Side-chain substitutions in a nanobody against a DUF5615 protein

The target was a DUF5615 domain-containing protein from an Acidimicrobiales bacterium: MRLLIDEMHSPRVAEALRADGWDAVALAEDGTLRGSPDARLLAVAVEAGRTMVTEDNGDFLRLAHLSRSEGNAHCGIIITASTRFYRGSVAYPNNLIEALRRFLAAPPVDGDTWVWWLS

The starting binder was a nanobody: EVQLVESGGGLVQPGGSLRLSCAASGSISSFYLMAWYRQAPGKGRELVAGIVYDDTTLYADSVKGRFTISRDNAKNTLYLQMNSLRPEDTAVYYCAFSDGQLVRLDDPDYWGQGTLVTVSS

Backbone model:
Amino acid sequence: MRLLIDEMHSPRVAEALRADGWDAVALAEDGTLRGSPDARLLAVAVEAGRTMVTEDNGDFLRLAHLSRSEGNAHCGIIITASTRFYRGSVAYPNNLIEALRRFLAAPPVDGDTWVWWLS
Amino acid sequence: EVQLVESGGGLVQPGGSLRLSCAASGSISSFYLMAWYRQAPGKGRELVAGIVYDDTTLYADSVKGRFTISRDNAKNTLYLQMNSLRPEDTAVYYCAFSDGQLVRLDDPDYWGQGTLVTVSS
Repeated sequence: MRLLIDEMHSPRVAEALRADGWDAVALAEDGTLRGSPDARLLAVAVEAGRTMVTEDNGDFLRLAHLSRSEGNAHCGIIITASTRFYRGSVAYPNNLIEALRRFLAAPPVDGDTWVWWLS
Repeated sequence: EVQLVESGGGLVQPGGSLRLSCAASGSISSFYLMAWYRQAPGKGRELVAGIVYDDTTLYADSVKGRFTISRDNAKNTLYLQMNSLRPEDTAVYYCAFSDGQLVRLDDPDYWGQGTLVTVSS
């Protein structure tokens, strides 16, 4: 499974997952995508065959629905709710890294076009 | 298993308001996504509004600023307040719930029977 991590998350997340041998890229590492609309970011994820990791479930859910109504699939969306992975916490980003490690080791999802709330 | 029953549909003039209700047969507090869809004659079903278990909301662009989704967990009821109604809002409105951490927006787990909304002068 290949991840694209939303620009709101620390680039340390992608770095840690890559050190484990997972294919993960952070939007924060690509200045050409900085400030892009969420619709553009979802399209980039789909084009690259990557699962989107984001805390912004309202906008991405809406965009995933619109893309699906146009007949397009997406490669999955992982929601990192801010109530679970608060970026101001001393546990962050290590708590998110560990949760993503558990997910990647045994993905509880199958196919495409799914949305998963990370626990 | 949960049963969903919509109510509050009817005939209304353009610019009018309606409030839809979706009564669930059990607790709604464990559902990850609770949403309203609509289907106009000859068209596919489209997402209108949704509310996530943490009260995050989403809206189709065509209804944003006019429609408000809400819920009352004590009454196991989902609501859609529809203001400034237009003829293009005419459709059968369905509530639909997804109960697991895994959600597919085009395939919710439970559907209501639908309630007709007609916006006409």

The site combined a helical face, carrying target Leu61, Arg62, His65 and Arg68, with a tryptophan-rich strand running from Trp114 to Trp117. The binder's CDR3 loop paired with that strand through the backbones of Gln101 and Val103, while its Leu58 and Leu105 lay against the helix. Binder Asp61 and Asp106 formed salt bridges with target Arg62 and Arg68, respectively. Numbering is sequential along each chain and follows no antibody scheme.

All structures were computed, and every binding outcome was a prediction drawn from a modelled interface, with nothing measured. Each step made substitutions in the best binder so far, called the reference, and was judged against it.

In the first variant, Arg104 to Tyr, predicted recognition of the target was poorer. The arginine had hydrogen-bonded to the backbone of target Asp110 and Asp112. Tyrosine kept the contact with target Trp114 and added Thr113 but made neither bond, suggesting that extra packing was an inadequate exchange.

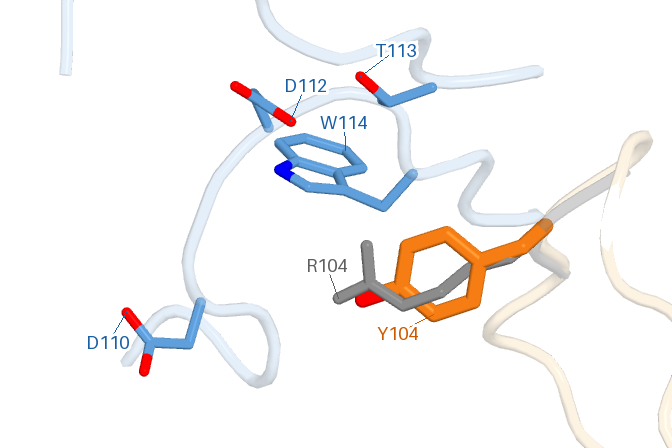
Arg104 to Tyr, with the old side chain in gray, the new one in orange, and target Asp110, Asp112, Thr113 and Trp114 in blue. Dashes in these pictures mark polar contacts in a single prediction; the description keeps to bonds found in a majority of the models.

For Gln101 to Arg, Arg104 to Tyr and Leu105 to Val together, the computed verdict was that binding worsened greatly. The binder could not be placed reliably, so there were no new contacts to interpret. Tyr104 had already been unfavorable alone, but its share of this larger loss was unknown.

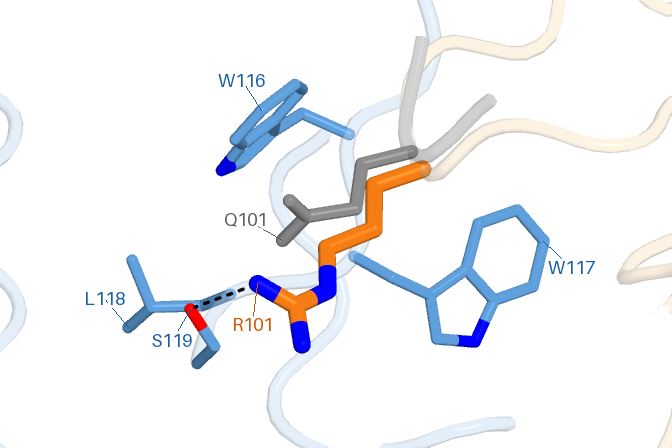
Gln101 to Arg, beside target Trp116, Trp117, Leu118 and Ser119.

The predicted effect of Leu105 to Thr was weaker binding. Leucine had rested against target Leu61 and His65. The smaller, polar threonine hydrogen-bonded to His65 but no longer reached Leu61, and binder Arg104 lost its bonds to the target backbone. Those losses may have outweighed the new bonding.

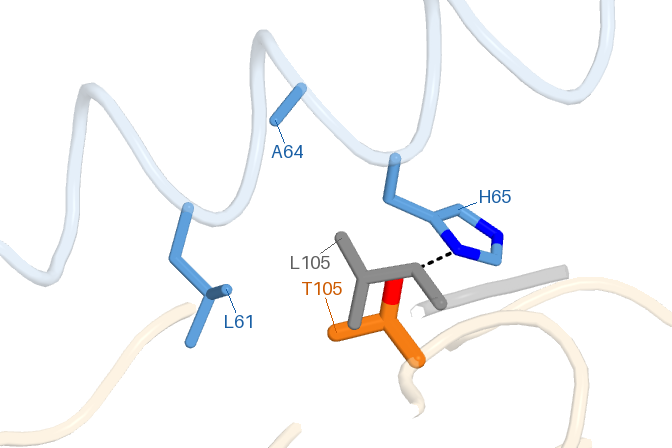
Leu105 to Thr, with target Leu61, Ala64 and His65.

In the Asp106 to Ile variant, modelled recognition was much poorer. Isoleucine could not supply the negative charge that had paired with target Arg68. That was a plausible cause, although no dependable bound arrangement emerged to confirm it.

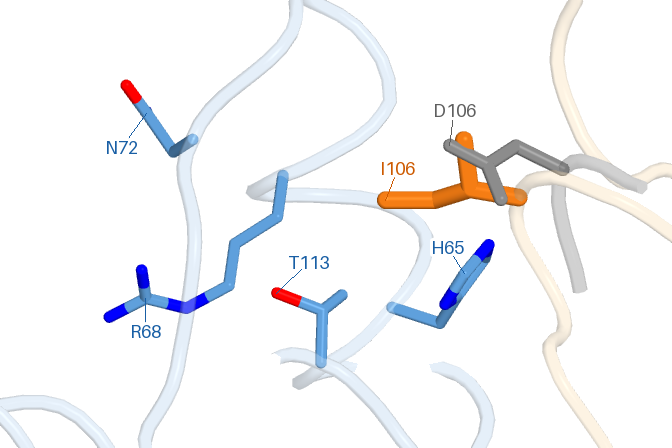
Asp106 to Ile, near target His65, Arg68, Asn72 and Thr113.

The verdict on Val52 to Thr was that predicted binding improved. Valine had leaned on target Trp117, whereas threonine, similar in shape but bearing a hydroxyl, only grazed it. The contacts did not explain the gain. Thr52 was carried forward in the new reference.

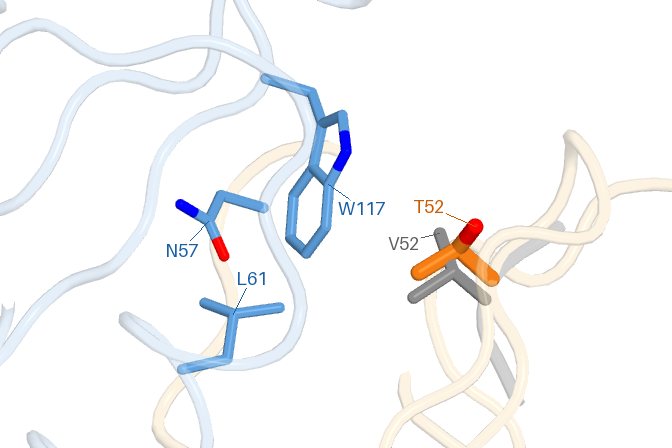
Val52 to Thr, with target Asn57, Leu61 and Trp117.

Combining Tyr32 to His, Thr56 to Pro and Leu102 to Arg was expected to weaken binding. His32 still met target Trp117, and Pro56 settled against target Asp56, but Arg102 touched only Trp116 where leucine had also covered Trp114. Neighboring CDR2 residues gained contacts, while binder Leu47 and Leu58 lost some with the helix. No single substitution could be blamed.

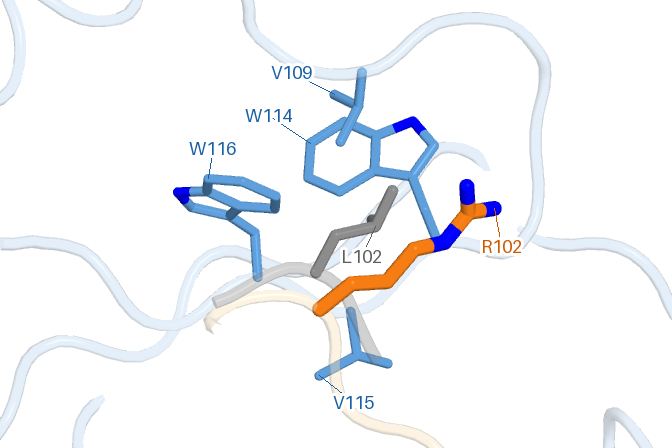
Leu102 to Arg, beside target Val109, Trp114, Val115 and Trp116.

With Gln101 to Arg alone, predicted recognition was about the same. Arginine preserved the packing on target Trp116 and the bonds to the Trp117 backbone, and exchanged a hydrogen bond to Ser119 for simple contact. Strand pairing depends on main-chain atoms, which may be why another long polar side chain was tolerated. The reference kept glutamine.

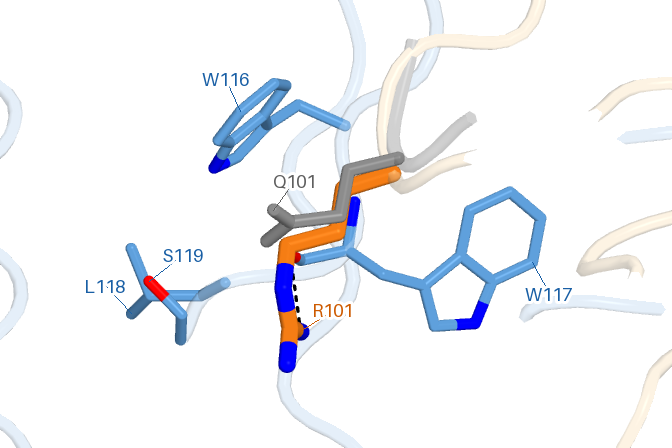
Gln101 to Arg, along target Trp116 through Ser119.

For Tyr59 to Asp, Gln101 to Trp and Arg104 to Leu, the computed verdict was sharply worsened binding. Tyr59 had only brushed target Arg62, but the side chains of Gln101 and Arg104 had hydrogen-bonded in and around the target strand. Replacing them with largely nonpolar groups may have been costly, though the modelled complex was too uncertain to show this.

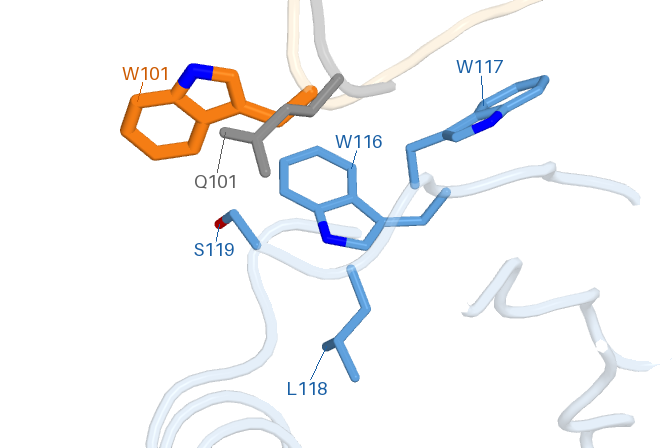
Gln101 to Trp, with target Trp116, Trp117, Leu118 and Ser119.

The expected effect of Leu102 to Tyr was much weaker binding. Tyrosine retained target Trp114 and Trp116, reached Val109 and bonded to the backbone of Asp110. Meanwhile, binder Arg104 lost its own bond to that backbone and sat near the like-charged target Arg68. The larger ring may have made its contacts at a neighbor's expense.

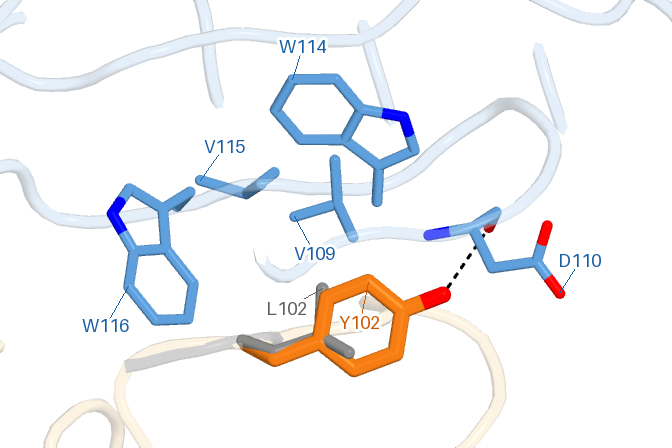
Leu102 to Tyr, among target Val109, Asp110, Trp114 and Trp116.

In the Leu102 to Lys variant, predicted recognition was poorer. Lysine touched the same target tryptophans as leucine and added Val109, so lost contacts were not the explanation. Placing a charge against this nonpolar patch may have carried a cost in shed water.

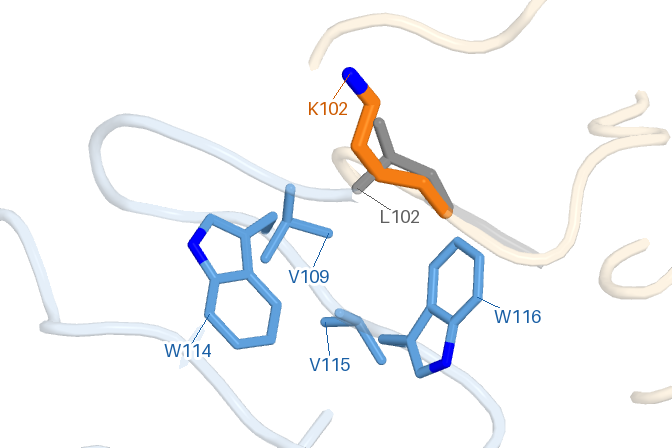
Leu102 to Lys, near target Val109, Trp114, Val115 and Trp116.

For Thr56 to Ile, Leu58 to Phe and Leu105 to Val, the verdict was greatly improved binding in the model. Ile56 packed against target Leu61, where threonine had hardly engaged the target, and Phe58 added target His65 to leucine's contacts with Gly58, Leu61 and Arg62. Val105 left target Leu61 and His65 for Ser67, Arg68 and Thr113.

Binder Leu33 and Tyr37 now engaged target His65, and the backbone of binder Arg45 bonded to target Ser67, although some strand packing and the bond from binder Leu47 to His65 were lost. Fuller coverage of the helix probably helped, but the credit belonged to the set. All three substitutions entered the reference.

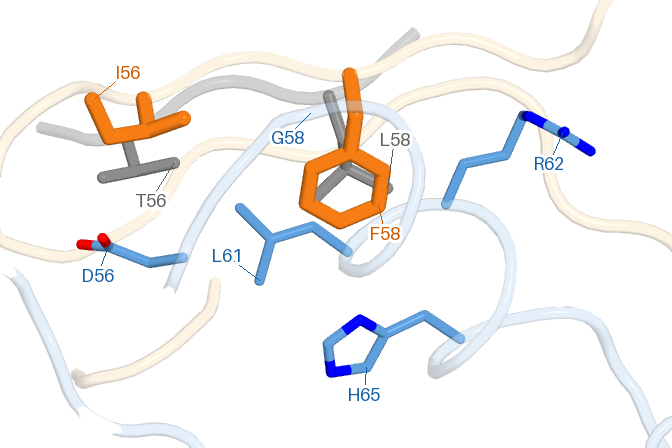
Leu58 to Phe and Thr56 to Ile, with target Asp56, Gly58, Leu61, Arg62 and His65.

The predicted effect of Asp54 to Asn, Thr57 to Val and Val103 to Leu was far weaker binding. Asn54 replaced a like-charge approach to target Asp56 with a hydrogen bond but gave up target Thr83. Binder position 57 remained marginal, and Leu103 added packing on target Val115 and Trp117. However, the recently gained helix contacts of binder Leu33, Tyr37 and Arg45 disappeared, suggesting a less favorable seating overall.

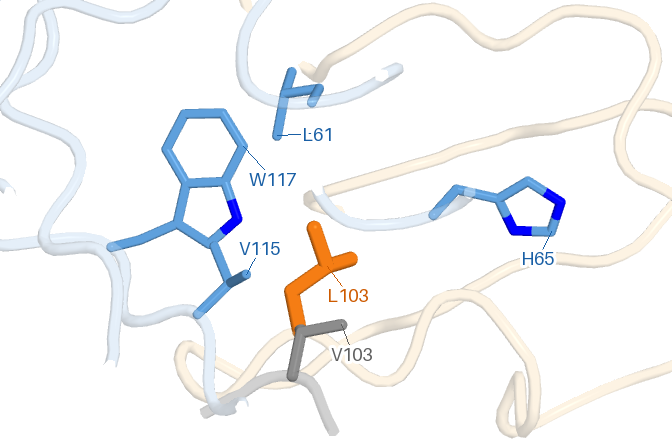
Val103 to Leu, among target Leu61, His65, Val115 and Trp117.

In the Val103 to Ile variant, computed recognition was better. The backbone bond to target Val115 persisted, and binder Val105 gained contact with target Asn72. Isoleucine adds a carbon while keeping valine's branching near the backbone, a shape that suits strands, so it may have refined the fit without disturbing the pairing. Ile103 joined the reference.

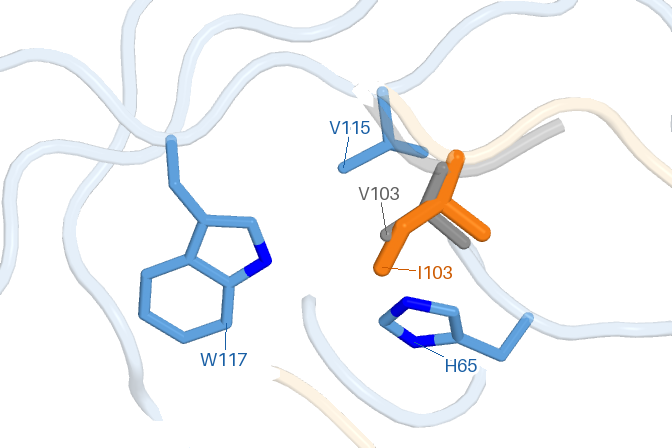
Val103 to Ile, with target His65, Val115 and Trp117.

For Asp54 to Asn, Arg104 to Met and Asp106 to Gln, the verdict was that predicted binding worsened greatly. Asn54 again traded target Thr83 for Asp56. Met104 lay on target Trp114 without the salt bridge that arginine had by then formed with Asp110, and Gln106 lost aspartate's bond to the target Arg68 backbone. Binder Tyr37 and Arg45 also lost their bonds to the helix, leaving several possible causes.

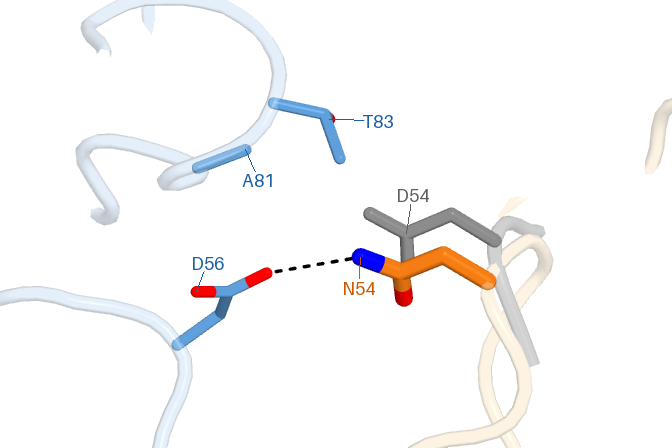
Asp54 to Asn, near target Asp56, Ala81 and Thr83.

The modelled effect of Phe58 to His was much weaker binding. Histidine still met target Leu61, Arg62 and His65 but not Gly58. Other binder residues gained packing, yet Tyr37 lost its bond to target His65, and Arg45 its bonds to Ser67 and Ser69. The smaller, more polar ring apparently could not support the same seating on the helix.

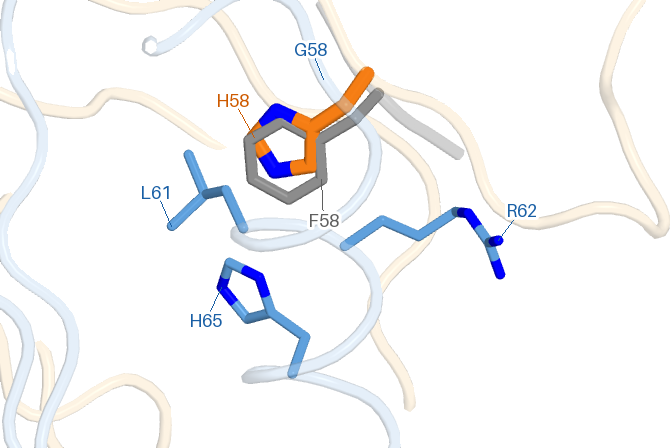
Phe58 to His, against target Gly58, Leu61, Arg62 and His65.

In the Leu33 to Tyr variant, recognition was predicted to be poorer. Tyrosine kept leucine's contact with target His65 and added a hydrogen bond to it, but the bonds from binder Tyr37 and Arg45 were again absent. Accommodating the larger side chain may have shifted the framework.

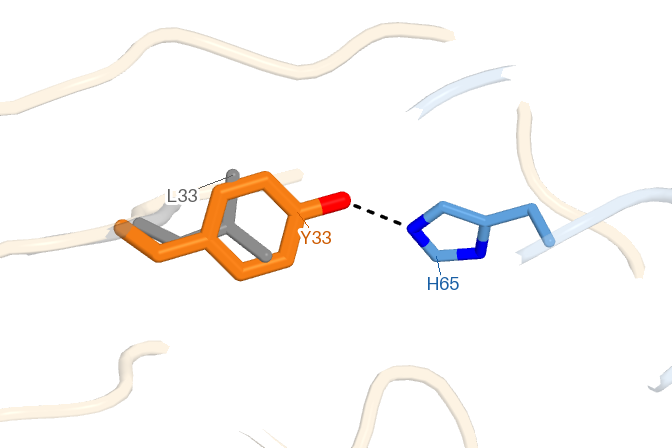
Leu33 to Tyr, beside target His65.

The computed verdict on Leu102 to Ile was greatly worsened binding. Isoleucine kept target Trp114 and Trp116 and added Val109, but binder Arg104 approached target Arg68, and binder Tyr37 and Arg45 lost their hydrogen bonds. Since the two side chains are equal in size and both nonpolar, shape seemed to matter here.

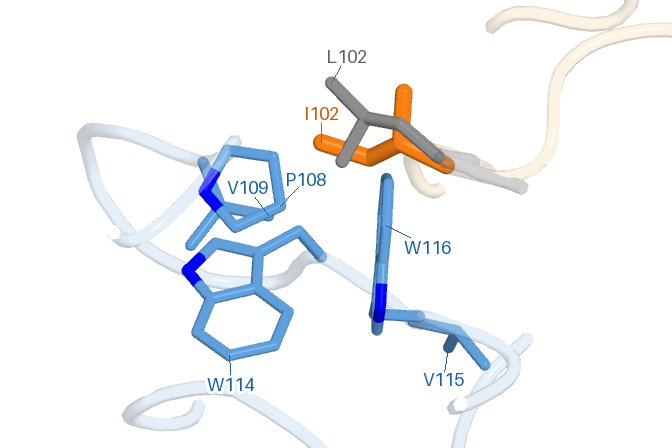
Leu102 to Ile, with target Pro108, Val109, Trp114 and Trp116.

The best design overall carried Val52 to Thr, Thr56 to Ile, Leu58 to Phe, Val103 to Ile and Leu105 to Val. It had a confidently modelled interface and was predicted to bind far better than the start: EVQLVESGGGLVQPGGSLRLSCAASGSISSFYLMAWYRQAPGKGRELVAGITYDDITFYADSVKGRFTISRDNAKNTLYLQMNSLRPEDTAVYYCAFSDGQLIRVDDPDYWGQGTLVTVSS

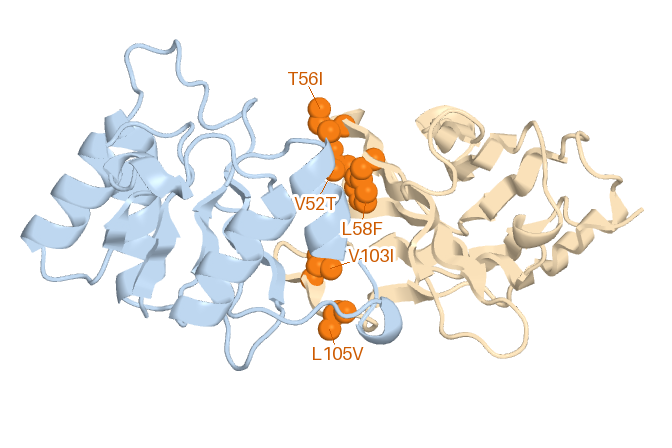
The whole final complex, with the target in pale blue, the binder in pale orange and the side chains that differ from the start as orange spheres.

The predictions favored a binder that paired CDR3 with the target strand while covering the helix with nonpolar side chains. Along the strand, that meant a long polar residue at binder position 101, either glutamine or arginine, followed by leucine at 102 against target Trp114 and Trp116, isoleucine at 103, and arginine at 104 facing target Asp110. On the helix, they favored binder Ile56, Phe58 and Val105 as a set, with Leu33 on target His65 and Asp106 beside target Ser67 and Arg68. Threonine was preferred to valine at binder position 52, where it ended up against target Leu61 and Trp117. Binder Tyr32 and Tyr53 also met Trp117, and binder Asp61 paired with target Arg62, though none was tested alone.

The predictions disfavored charged, aromatic or differently branched replacements for binder Leu102, histidine at 58, threonine at 105, tyrosine at 33, and removal of the charges at 104 and 106. Once the framework bonds from binder Tyr37 and Arg45 to the helix had formed, every variant that lost them was predicted to bind less well, even when the substituted residue gained contacts of its own.